A lone tryptophan marks the binding site on this target, a RapZ C-terminal domain-containing protein from Pseudonocardiaceae. The site also includes three histidines, a few charged and greasy helical residues, and a short loop. The binder is a 112-residue nanobody, numbered sequentially rather than by an antibody scheme.

Target: MRIVSFGYLHGEPPAADLVVDVRQLLRDPARARNGGLLDLDGRNWMVRDAVMTTPGAVELVHGLYHGVFHLCVIAFKPVTVAFGCAGGRHRSVALAEHLAHLLATDPMGNGGNPVPAQVEHLHVHLPRVLRDGDDNREAGR

Starting nanobody: EVQLVESGGGLVQAGGSLRLSCVASGITGGLRFAAWYRQPPGNERDWVATIEYRLTFYADSVKGRFTVSRDNAKNTLYLQMNSLEPEDTATYYCWDGFNRIWGQGTLVTVSS

Modelled complex:
Amino acid sequence: MRIVSFGYLHGEPPAADLVVDVRQLLRDPARARNGGLLDLDGRNWMVRDAVMTTPGAVELVHGLYHGVFHLCVIAFKPVTVAFGCAGGRHRSVALAEHLAHLLATDPMGNGGNPVPAQVEHLHVHLPRVLRDGDDNREAGR
Amino acid sequence: EVQLVESGGGLVQAGGSLRLSCVASGITGGLRFAAWYRQPPGNERDWVATIEYRLTFYADSVKGRFTVSRDNAKNTLYLQMNSLEPEDTATYYCWDGFNRIWGQGTLVTVSS
């Protein structure tokens, strides 16, 4: 099982069985101008807390966890999930980290062996892209 | 340095209740993704309950009897255990997902 995070501003989505584009589905709490979250990334607990408390975020990851676990068991092959946000530093990184933790811990006793997951953050180390967000998303996504 | 310290274990009669506490020290905001596990004597560690931000989940064996909750101001995770049975006898462990650490455990013994 592979879990990948990426930023649409840094390239095309990586090859994956599931690509989850959250740019329009989840607010980016790091874009709030009230703290130092912009210079942190989605592996940091404050960024993860801010992302995972965004309406819909924990439900999305928890639903993906159930689906991915069953696909791995039924298909008997590795599944790749890619999370994409604009910059690839905050939302996609936090969601990927949380999905990996759910799979590693089997926190609801799904009764199987843990599914080994490799996590890759493709763009987490790149500089933050400074753009007004409105026009970035009209076309060419 | 983040540490988890469980407390509230002890000896209790069947049908009784206990409340376990797990205090996180160090990084504030720990325990947002956290769980209780238990290890019965001579057995493997079993999952009991999970708190995942606003979601809570329970093993079938404890559903309706146990309640997990969190007090963010105190950095404390709770496990309220009601209608205790001898099969609930175990060392109970707190786990924190953010820091990927375990507590040292607190022993619960339920006598018949």
């Amino acid at each position: 099982m592979r879990i990948v995070s990426f930023g649409y501003l840094h390239g095309e989505p990586p090859a994956a069985d599931l690509v989850v584009d959250v740019r329009q589905l989840l607010r980016d709490p790091a874009r709030a101008r009230n703290g130092g979250l912009l210079d942190l990334d989605g592996r940091n607990w404050m960024v993860r807390d801010a992302v995972m408390t965004t309406p819909g975020a924990v439900e999305l990851v928890h639903g993906l966890y159930h689906g991915v676990f069953h696909l791995c068991v039924i298909a008997f092959k590795p599944v790749t999930v890619a999370f994409g946000c604009a910059g690839g530093r905050h939302r996609s990184v936090a969601l990927a980290e949380h999905l990996a933790h759910l799979l590693a811990t089997d926190p609801m006793g799904n009764g199987g062996n843990p599914v080994p997951a490799q996590v890759e953050h493709l763009h987490v180390h790149l500089p933050r892209v400074l753009r007004d967000g409105d026009d970035n998303r009209e076309a060419g996504r | 340095e983040v540490q988890l310290v469980e407390s509230g274990g002890g000896l209790v009669q069947a049908g009784g209740s206990l409340r376990l506490s797990c205090v996180a020290s160090g990084i504030t905001g720990g325990l947002r993704f956290a769980a209780w596990y238990r290890q019965p004597p001579g057995n493997e560690r079993d999952w009991v309950a999970t708190i995942e931000y606003r979601l809570t989940f329970y093993a079938d064996s404890v559903k309706g009897r146990f309640t997990v909750s969190r007090d963010n101001a105190k950095n404390t995770l709770y496990l309220q255990m009601n209608s205790l049975e001898p099969e609930d006898t175990a060392t109970y462990y707190c786990w924190d997902g953010f820091n990927r650490i375990w507590g040292q455990g607190t022993l619960v013994t339920v006598s018949s």

Every structure here, and every gain, loss or tie, is computed rather than measured. Each round edits the running best, initially the starting nanobody.

## Round 1: F57Y

The binder's F57, in CDR2, rests against the target's H62 and M108. Imagine changing only F57Y: how would predicted affinity compare?

Result: Lower, so F57 stays. The variant cannot be placed reliably on the target. Tyrosine adds just a hydroxyl, which may be awkward to accommodate here.

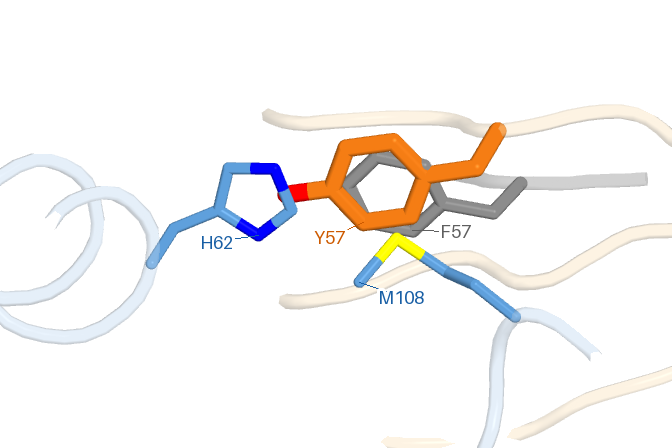
F57Y beside target H62 and M108, with the old side chain gray, the new one orange and target residues blue. Dashes in these pictures mark polar contacts in a single prediction; the description keeps to bonds found in a majority of the models.

## Round 2: R54N+F57G

The binder's R54, also in CDR2, touches target V58 and forms a salt bridge with E59, while F57 covers H62 and M108. Is R54N+F57G predicted to be affinity-enhancing, affinity-reducing or neutral?

Result: Strongly affinity-reducing, and discarded. No dependable pose emerges. Losing the whole ring at 57 is a plausible cause, but the edits are not separated.

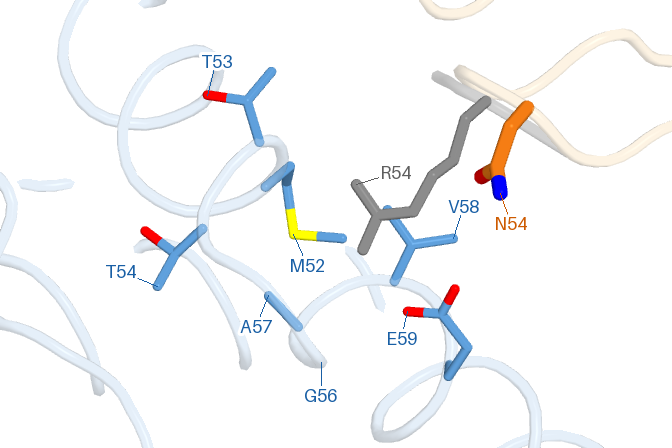
R54N near target T53, V58 and E59.

## Round 3: E52L

The binder's E52, in CDR2, lies against target V58, H98 and L102 and hydrogen-bonds to H62 and H98. Could E52L weaken the modelled interaction?

Result: Yes, greatly, and E52 stays. The binding mode becomes uncertain. Leucine might suit the greasy neighbours, but it cannot hydrogen-bond to the histidines, which probably matters more.

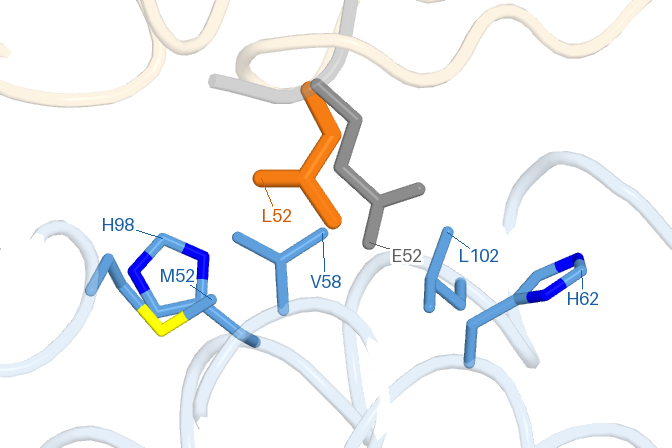
E52L among target V58, H62, H98 and L102.

## Round 4: G29L+Y53G

In CDR1, the binder's G29 only grazes target W45, while Y53 in CDR2 sits on M52, T53 and V58. How would predicted affinity compare after G29L+Y53G?

Result: Much lower, and both edits are dropped. The model finds no convincing placement. Removing the tyrosine probably uncovers a broad patch, though leucine could also strain CDR1.

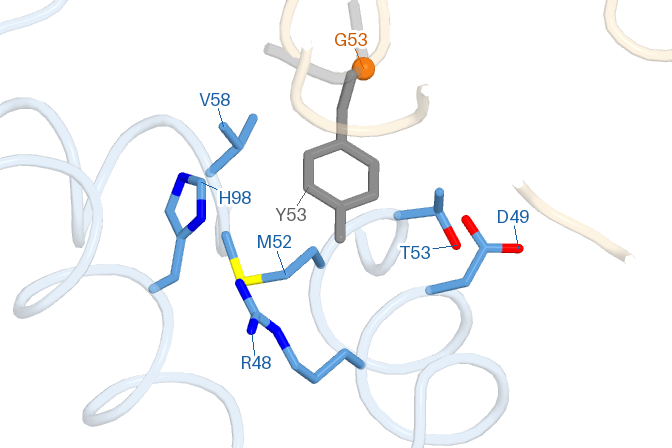
Y53G, overlaid on the earlier design's pose, near target M52, T53 and V58.

## Round 5: R54Q+L55Y

The binder's R54 pairs with target E59, and neighbouring L55 nestles against V58 and H62. Does the prediction class R54Q+L55Y as enhancing, reducing or neutral?

Result: Affinity-reducing, so neither is kept. The pose is unresolved. Tyrosine may be too bulky for leucine's place, but the charge lost at 54 clouds that reading.

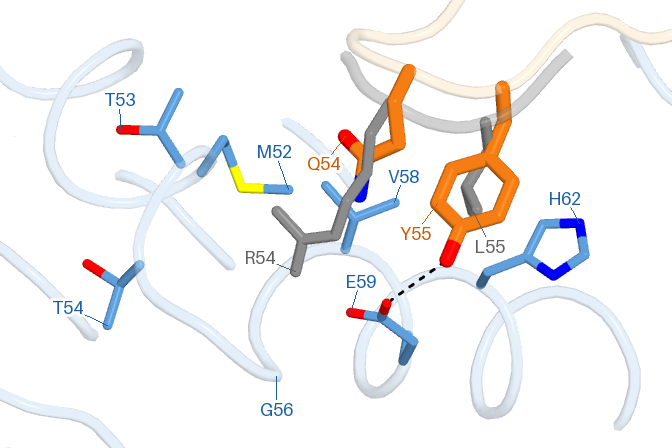
R54Q+L55Y beside target V58, E59 and H62.

## Round 6: F57L

The binder's F57 lays its ring against target H62 and M108. Could F57L weaken predicted binding?

Result: Yes, it likely does, and F57 remains. There is no trustworthy pose to inspect. Leucine is still hydrophobic, so the loss suggests that ring size or flatness matters.

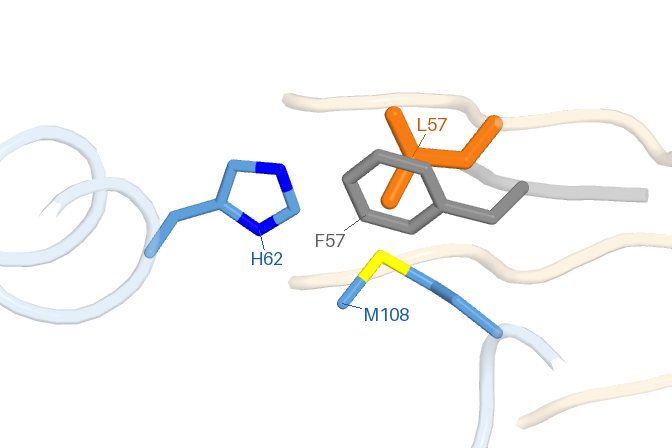
F57L next to target H62 and M108.

## Round 7: R100V

In CDR3, the binder's R100 touches and hydrogen-bonds to target H101. With R100V as the only difference, how would predicted affinity compare?

Result: Higher, and this becomes the running best. V100 makes no lasting target contact, while binder R54 gains a hydrogen bond to the backbone of target T53. The contacts do not really explain the gain, though holding a flexible arginine in place may have cost more than it returned.

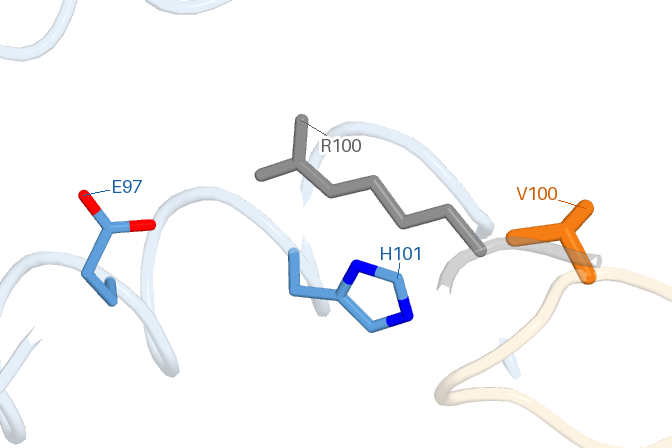
R100V near target E97 and H101.

## Round 8: E52Q

The binder's E52 still bonds to target H62 and H98, flanked by V58 and L102. Should we expect E52Q to enhance affinity, reduce it or be neutral?

Result: A large predicted reduction, so E52 stays. The complex loses its clear arrangement. Glutamine has nearly the same shape, which points to a need for the negative charge or for two accepting oxygens.

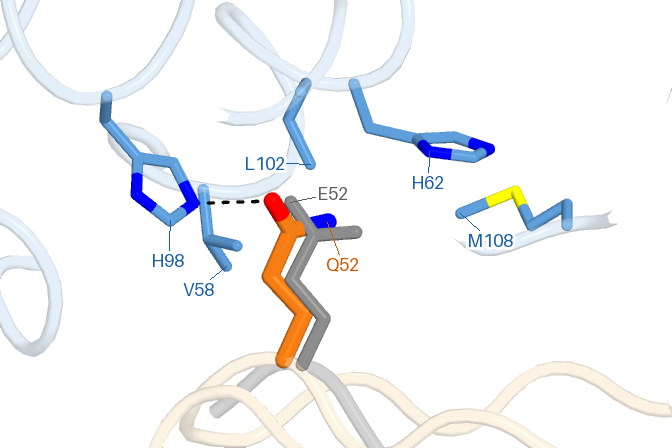
E52Q near target V58, H62, H98 and L102.

## Round 9: E52A+L55S

The binder's E52 engages target H62 and H98, and L55 covers V58 and H62. Could E52A+L55S weaken the computed interaction?

Result: Yes, severely, and the pair is set aside. No pose is reliable. Losing the glutamate could be enough, so this says little about serine at 55.

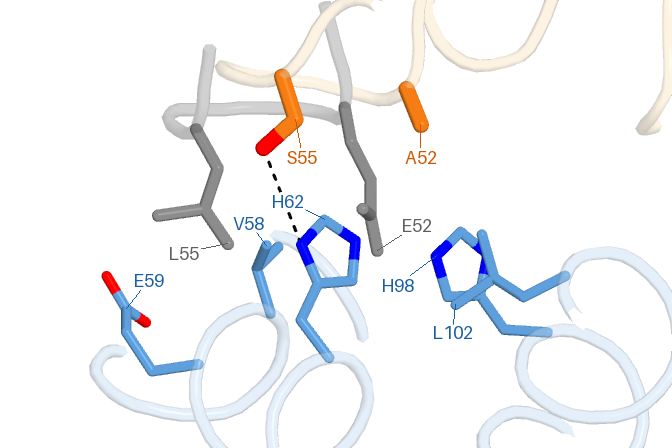
E52A+L55S facing target V58, H62 and H98.

## Round 10: Y53I

The binder's Y53 spreads across target M52, T53 and V58. Picture Y53I alone: where would predicted affinity land?

Result: Far lower, so Y53 is retained. The nanobody's position becomes doubtful. A short, branched side chain probably cannot span this patch as the ring does.

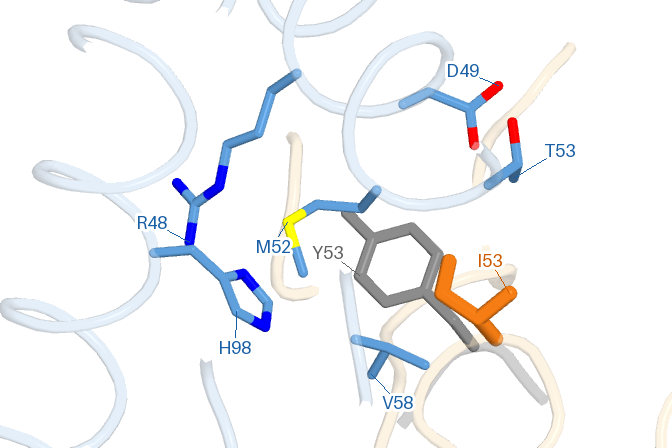
Y53I near target M52, T53 and V58.

## Round 11: F98K

The binder's F98, in CDR3, leans on target W45 and R48. Is F98K predicted to be enhancing, reducing or neutral?

Result: Affinity-enhancing, and it joins R100V in the running best. K98 keeps contact with W45 and forms a salt bridge with target D49. Binder Y53 now touches and hydrogen-bonds to D49, while binder T28 leaves W45 and R32 eases off D49. Lysine plausibly suits both neighbours, offering a carbon chain to the tryptophan and a positive tip to the aspartate.

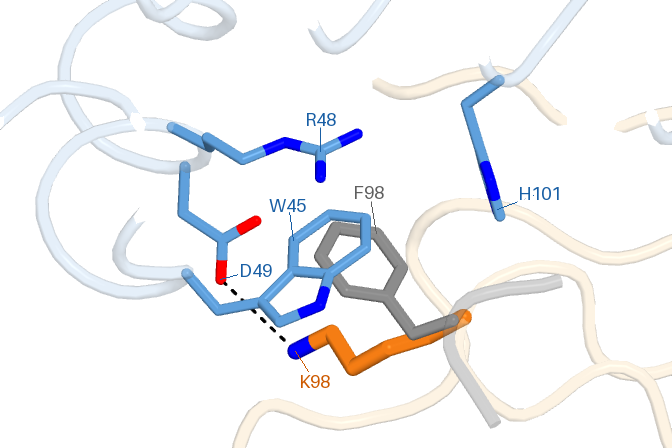
F98K beside target W45, R48 and D49.

## Round 12: R32Q+E52M

The binder's R32, in CDR1, now just brushes target D49 and T53, while E52 bonds to H62 and H98. Could R32Q+E52M weaken predicted binding?

Result: Yes, sharply, and neither edit survives. The model settles on no clear pose. Methionine cannot replace the carboxylate's bonds, which would fit the earlier losses at 52, but R32Q's share is unknown.

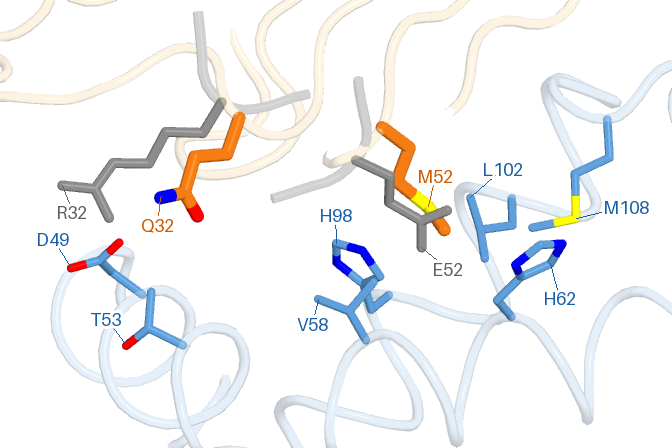
R32Q+E52M with target D49, T53, H62 and H98.

## Round 13: E52N+F57H

The binder's E52 and F57 both meet target H62, with E52 also bonding to H98 and F57 touching M108. How would expected affinity compare with E52N+F57H?

Result: Much lower, leaving the running best unchanged. The placement is unreliable. Asparagine is shorter and uncharged, and histidine is smaller and more polar than phenylalanine, so either could contribute.

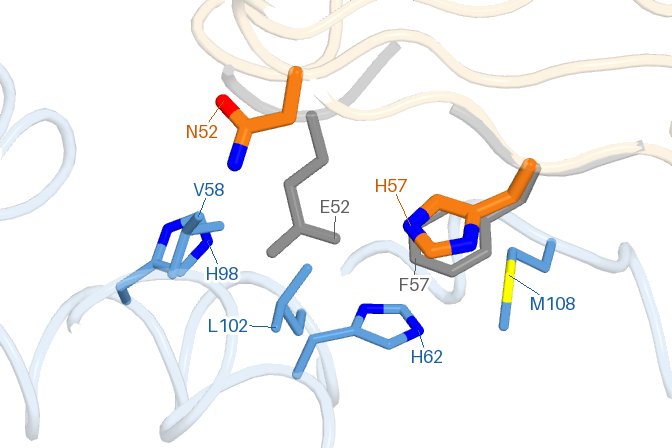
E52N+F57H, overlaid on the earlier design's pose, near target H62, H98 and M108.

## Round 14: K98N

The binder's K98 lies along target W45 and pairs with D49. Does K98N come out as enhancing, reducing or neutral in the prediction?

Result: Affinity-reducing, so K98 stays. N98 only skims target R48 and H101. Binder Y53 trades D49 for H98 and F33 loses H101, while T28 and R32 regain W45 and D49. Asparagine seems to lack the reach and charge to stand in for lysine.

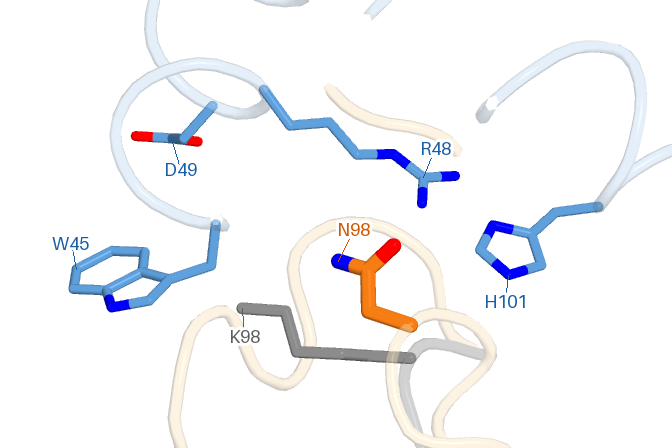
K98N among target W45, R48, D49 and H101.

## Round 15: R54L+W95H

The binder's R54 contacts target V58, pairs with E59 and bonds to the backbone of T53 and T54. Its W95, in CDR3, rests on T105 and P107. Could R54L+W95H weaken the modelled interaction?

Result: Yes, by a wide margin, and both are rejected. No firm pose remains. Histidine may cover too little of T105 and P107, but neither edit is tested alone.

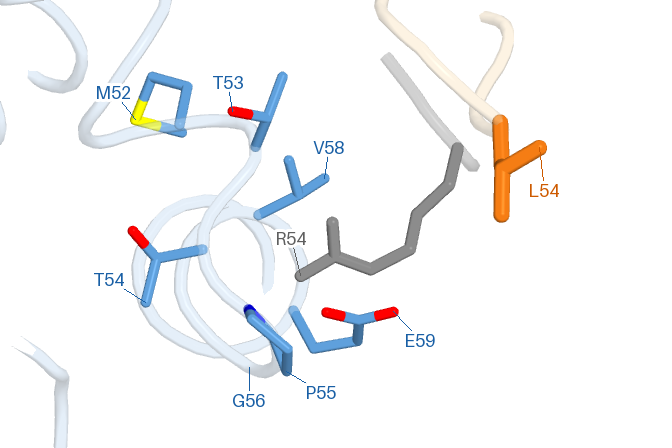
R54L near target T53, T54, V58 and E59.

## Round 16: F57W

The binder's F57 sits against target H62 and M108. If only F57W differed, how would predicted affinity compare?

Result: Roughly unchanged, so F57 is kept. W57 touches the same two residues. Given the tyrosine and leucine results, this spot appears to prefer a sizeable aromatic ring without a hydroxyl tip.

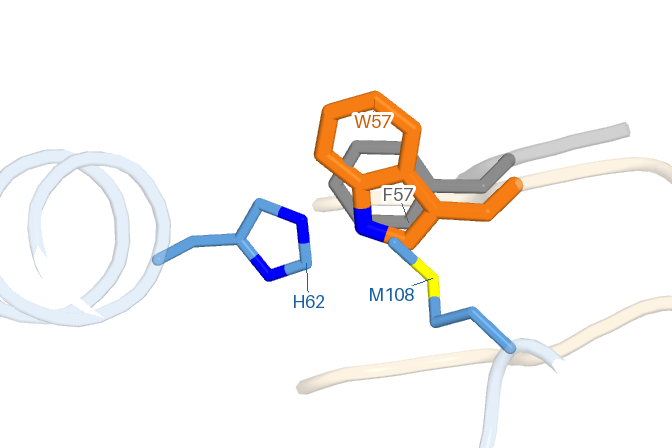
F57W against target H62 and M108.

## Round 17: T50L+R54S

The binder's T50, in CDR2, hydrogen-bonds to the backbone of target P107, and R54 engages T53, T54, V58 and E59. Is T50L+R54S expected to be enhancing, reducing or neutral?

Result: Affinity-enhancing in the prediction, and both edits enter the running best. L50 fits against P107 and M108, while S54 hardly reaches V58 and E59. Binder R32 returns to D49, and framework W47 loses its hydrogen bond to P107. Hydrophobic contact with the loop may outweigh the lost polar bonds, though this round cannot separate the edits.

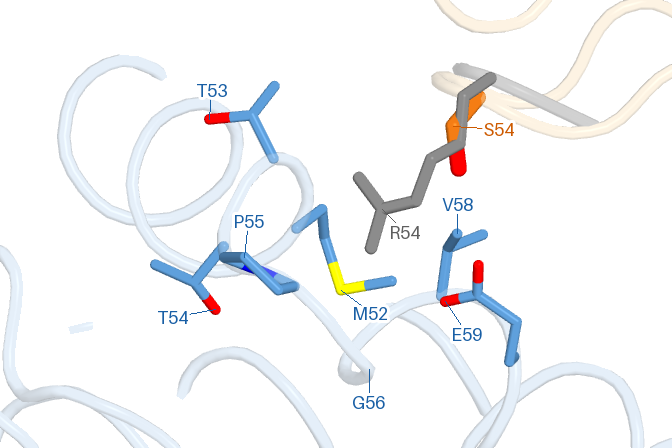
R54S near target T53, V58 and E59.

## Round 18: S54R

The binder's S54 makes only glancing contact with target V58 and E59. Could S54R weaken predicted binding?

Result: Unlikely; it stays similar, and S54 is kept. Arginine recovers the V58 contact, the E59 salt bridge and the backbone bonds to T53 and T54, while R32 slips off D49. Those bonds apparently add little overall, perhaps because water competes for them. Since this variant retains L50, the previous gain probably belongs to T50L.

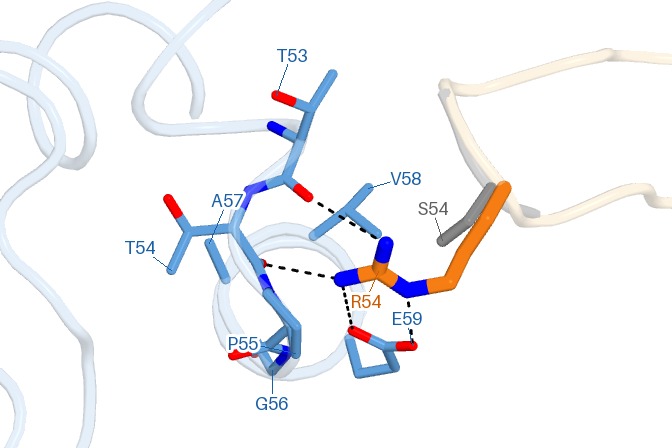
S54R beside target T53, T54, V58 and E59.

## The final design

The overall best carries T50L+R54S+F98K+R100V. It has a confidently modelled interface and is predicted to bind far better than the start.

Final nanobody: EVQLVESGGGLVQAGGSLRLSCVASGITGGLRFAAWYRQPPGNERDWVALIEYSLTFYADSVKGRFTVSRDNAKNTLYLQMNSLEPEDTATYYCWDGKNVIWGQGTLVTVSS

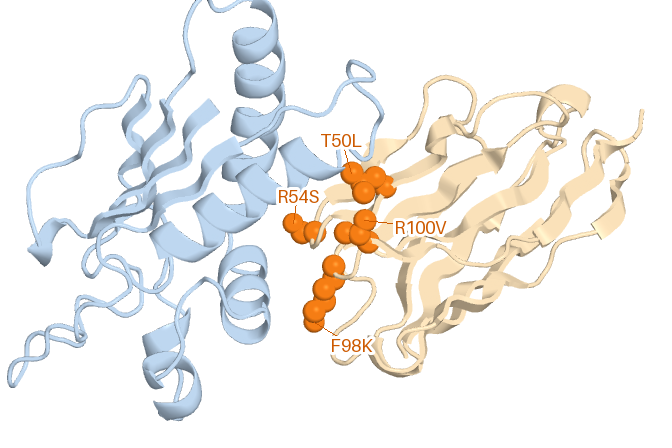
The final complex, with the target pale blue, the binder pale orange and changed side chains as orange spheres.

## What this target wants

Above all, the predictions favor glutamate at binder position 52, bonding to target H62 and H98. Every variant lacking it fares far worse, even with glutamine. Around it, they favor tyrosine at 53 over M52, T53 and V58, and phenylalanine or tryptophan at 57 against H62 and M108. Avoid isoleucine at 53 and leucine or tyrosine at 57.

At the P107 and M108 loop, the models prefer leucine to threonine at binder position 50. Near W45 and D49, they prefer lysine at 98 to phenylalanine or asparagine, although its salt bridge is not evident in the final model. Binder F33, L55 and W95 also supply hydrophobic contact, but none is tested alone.

Extra polar bonds do not always improve the prediction: serine matches arginine at binder position 54, and valine beats it at 100 without steadily touching the target.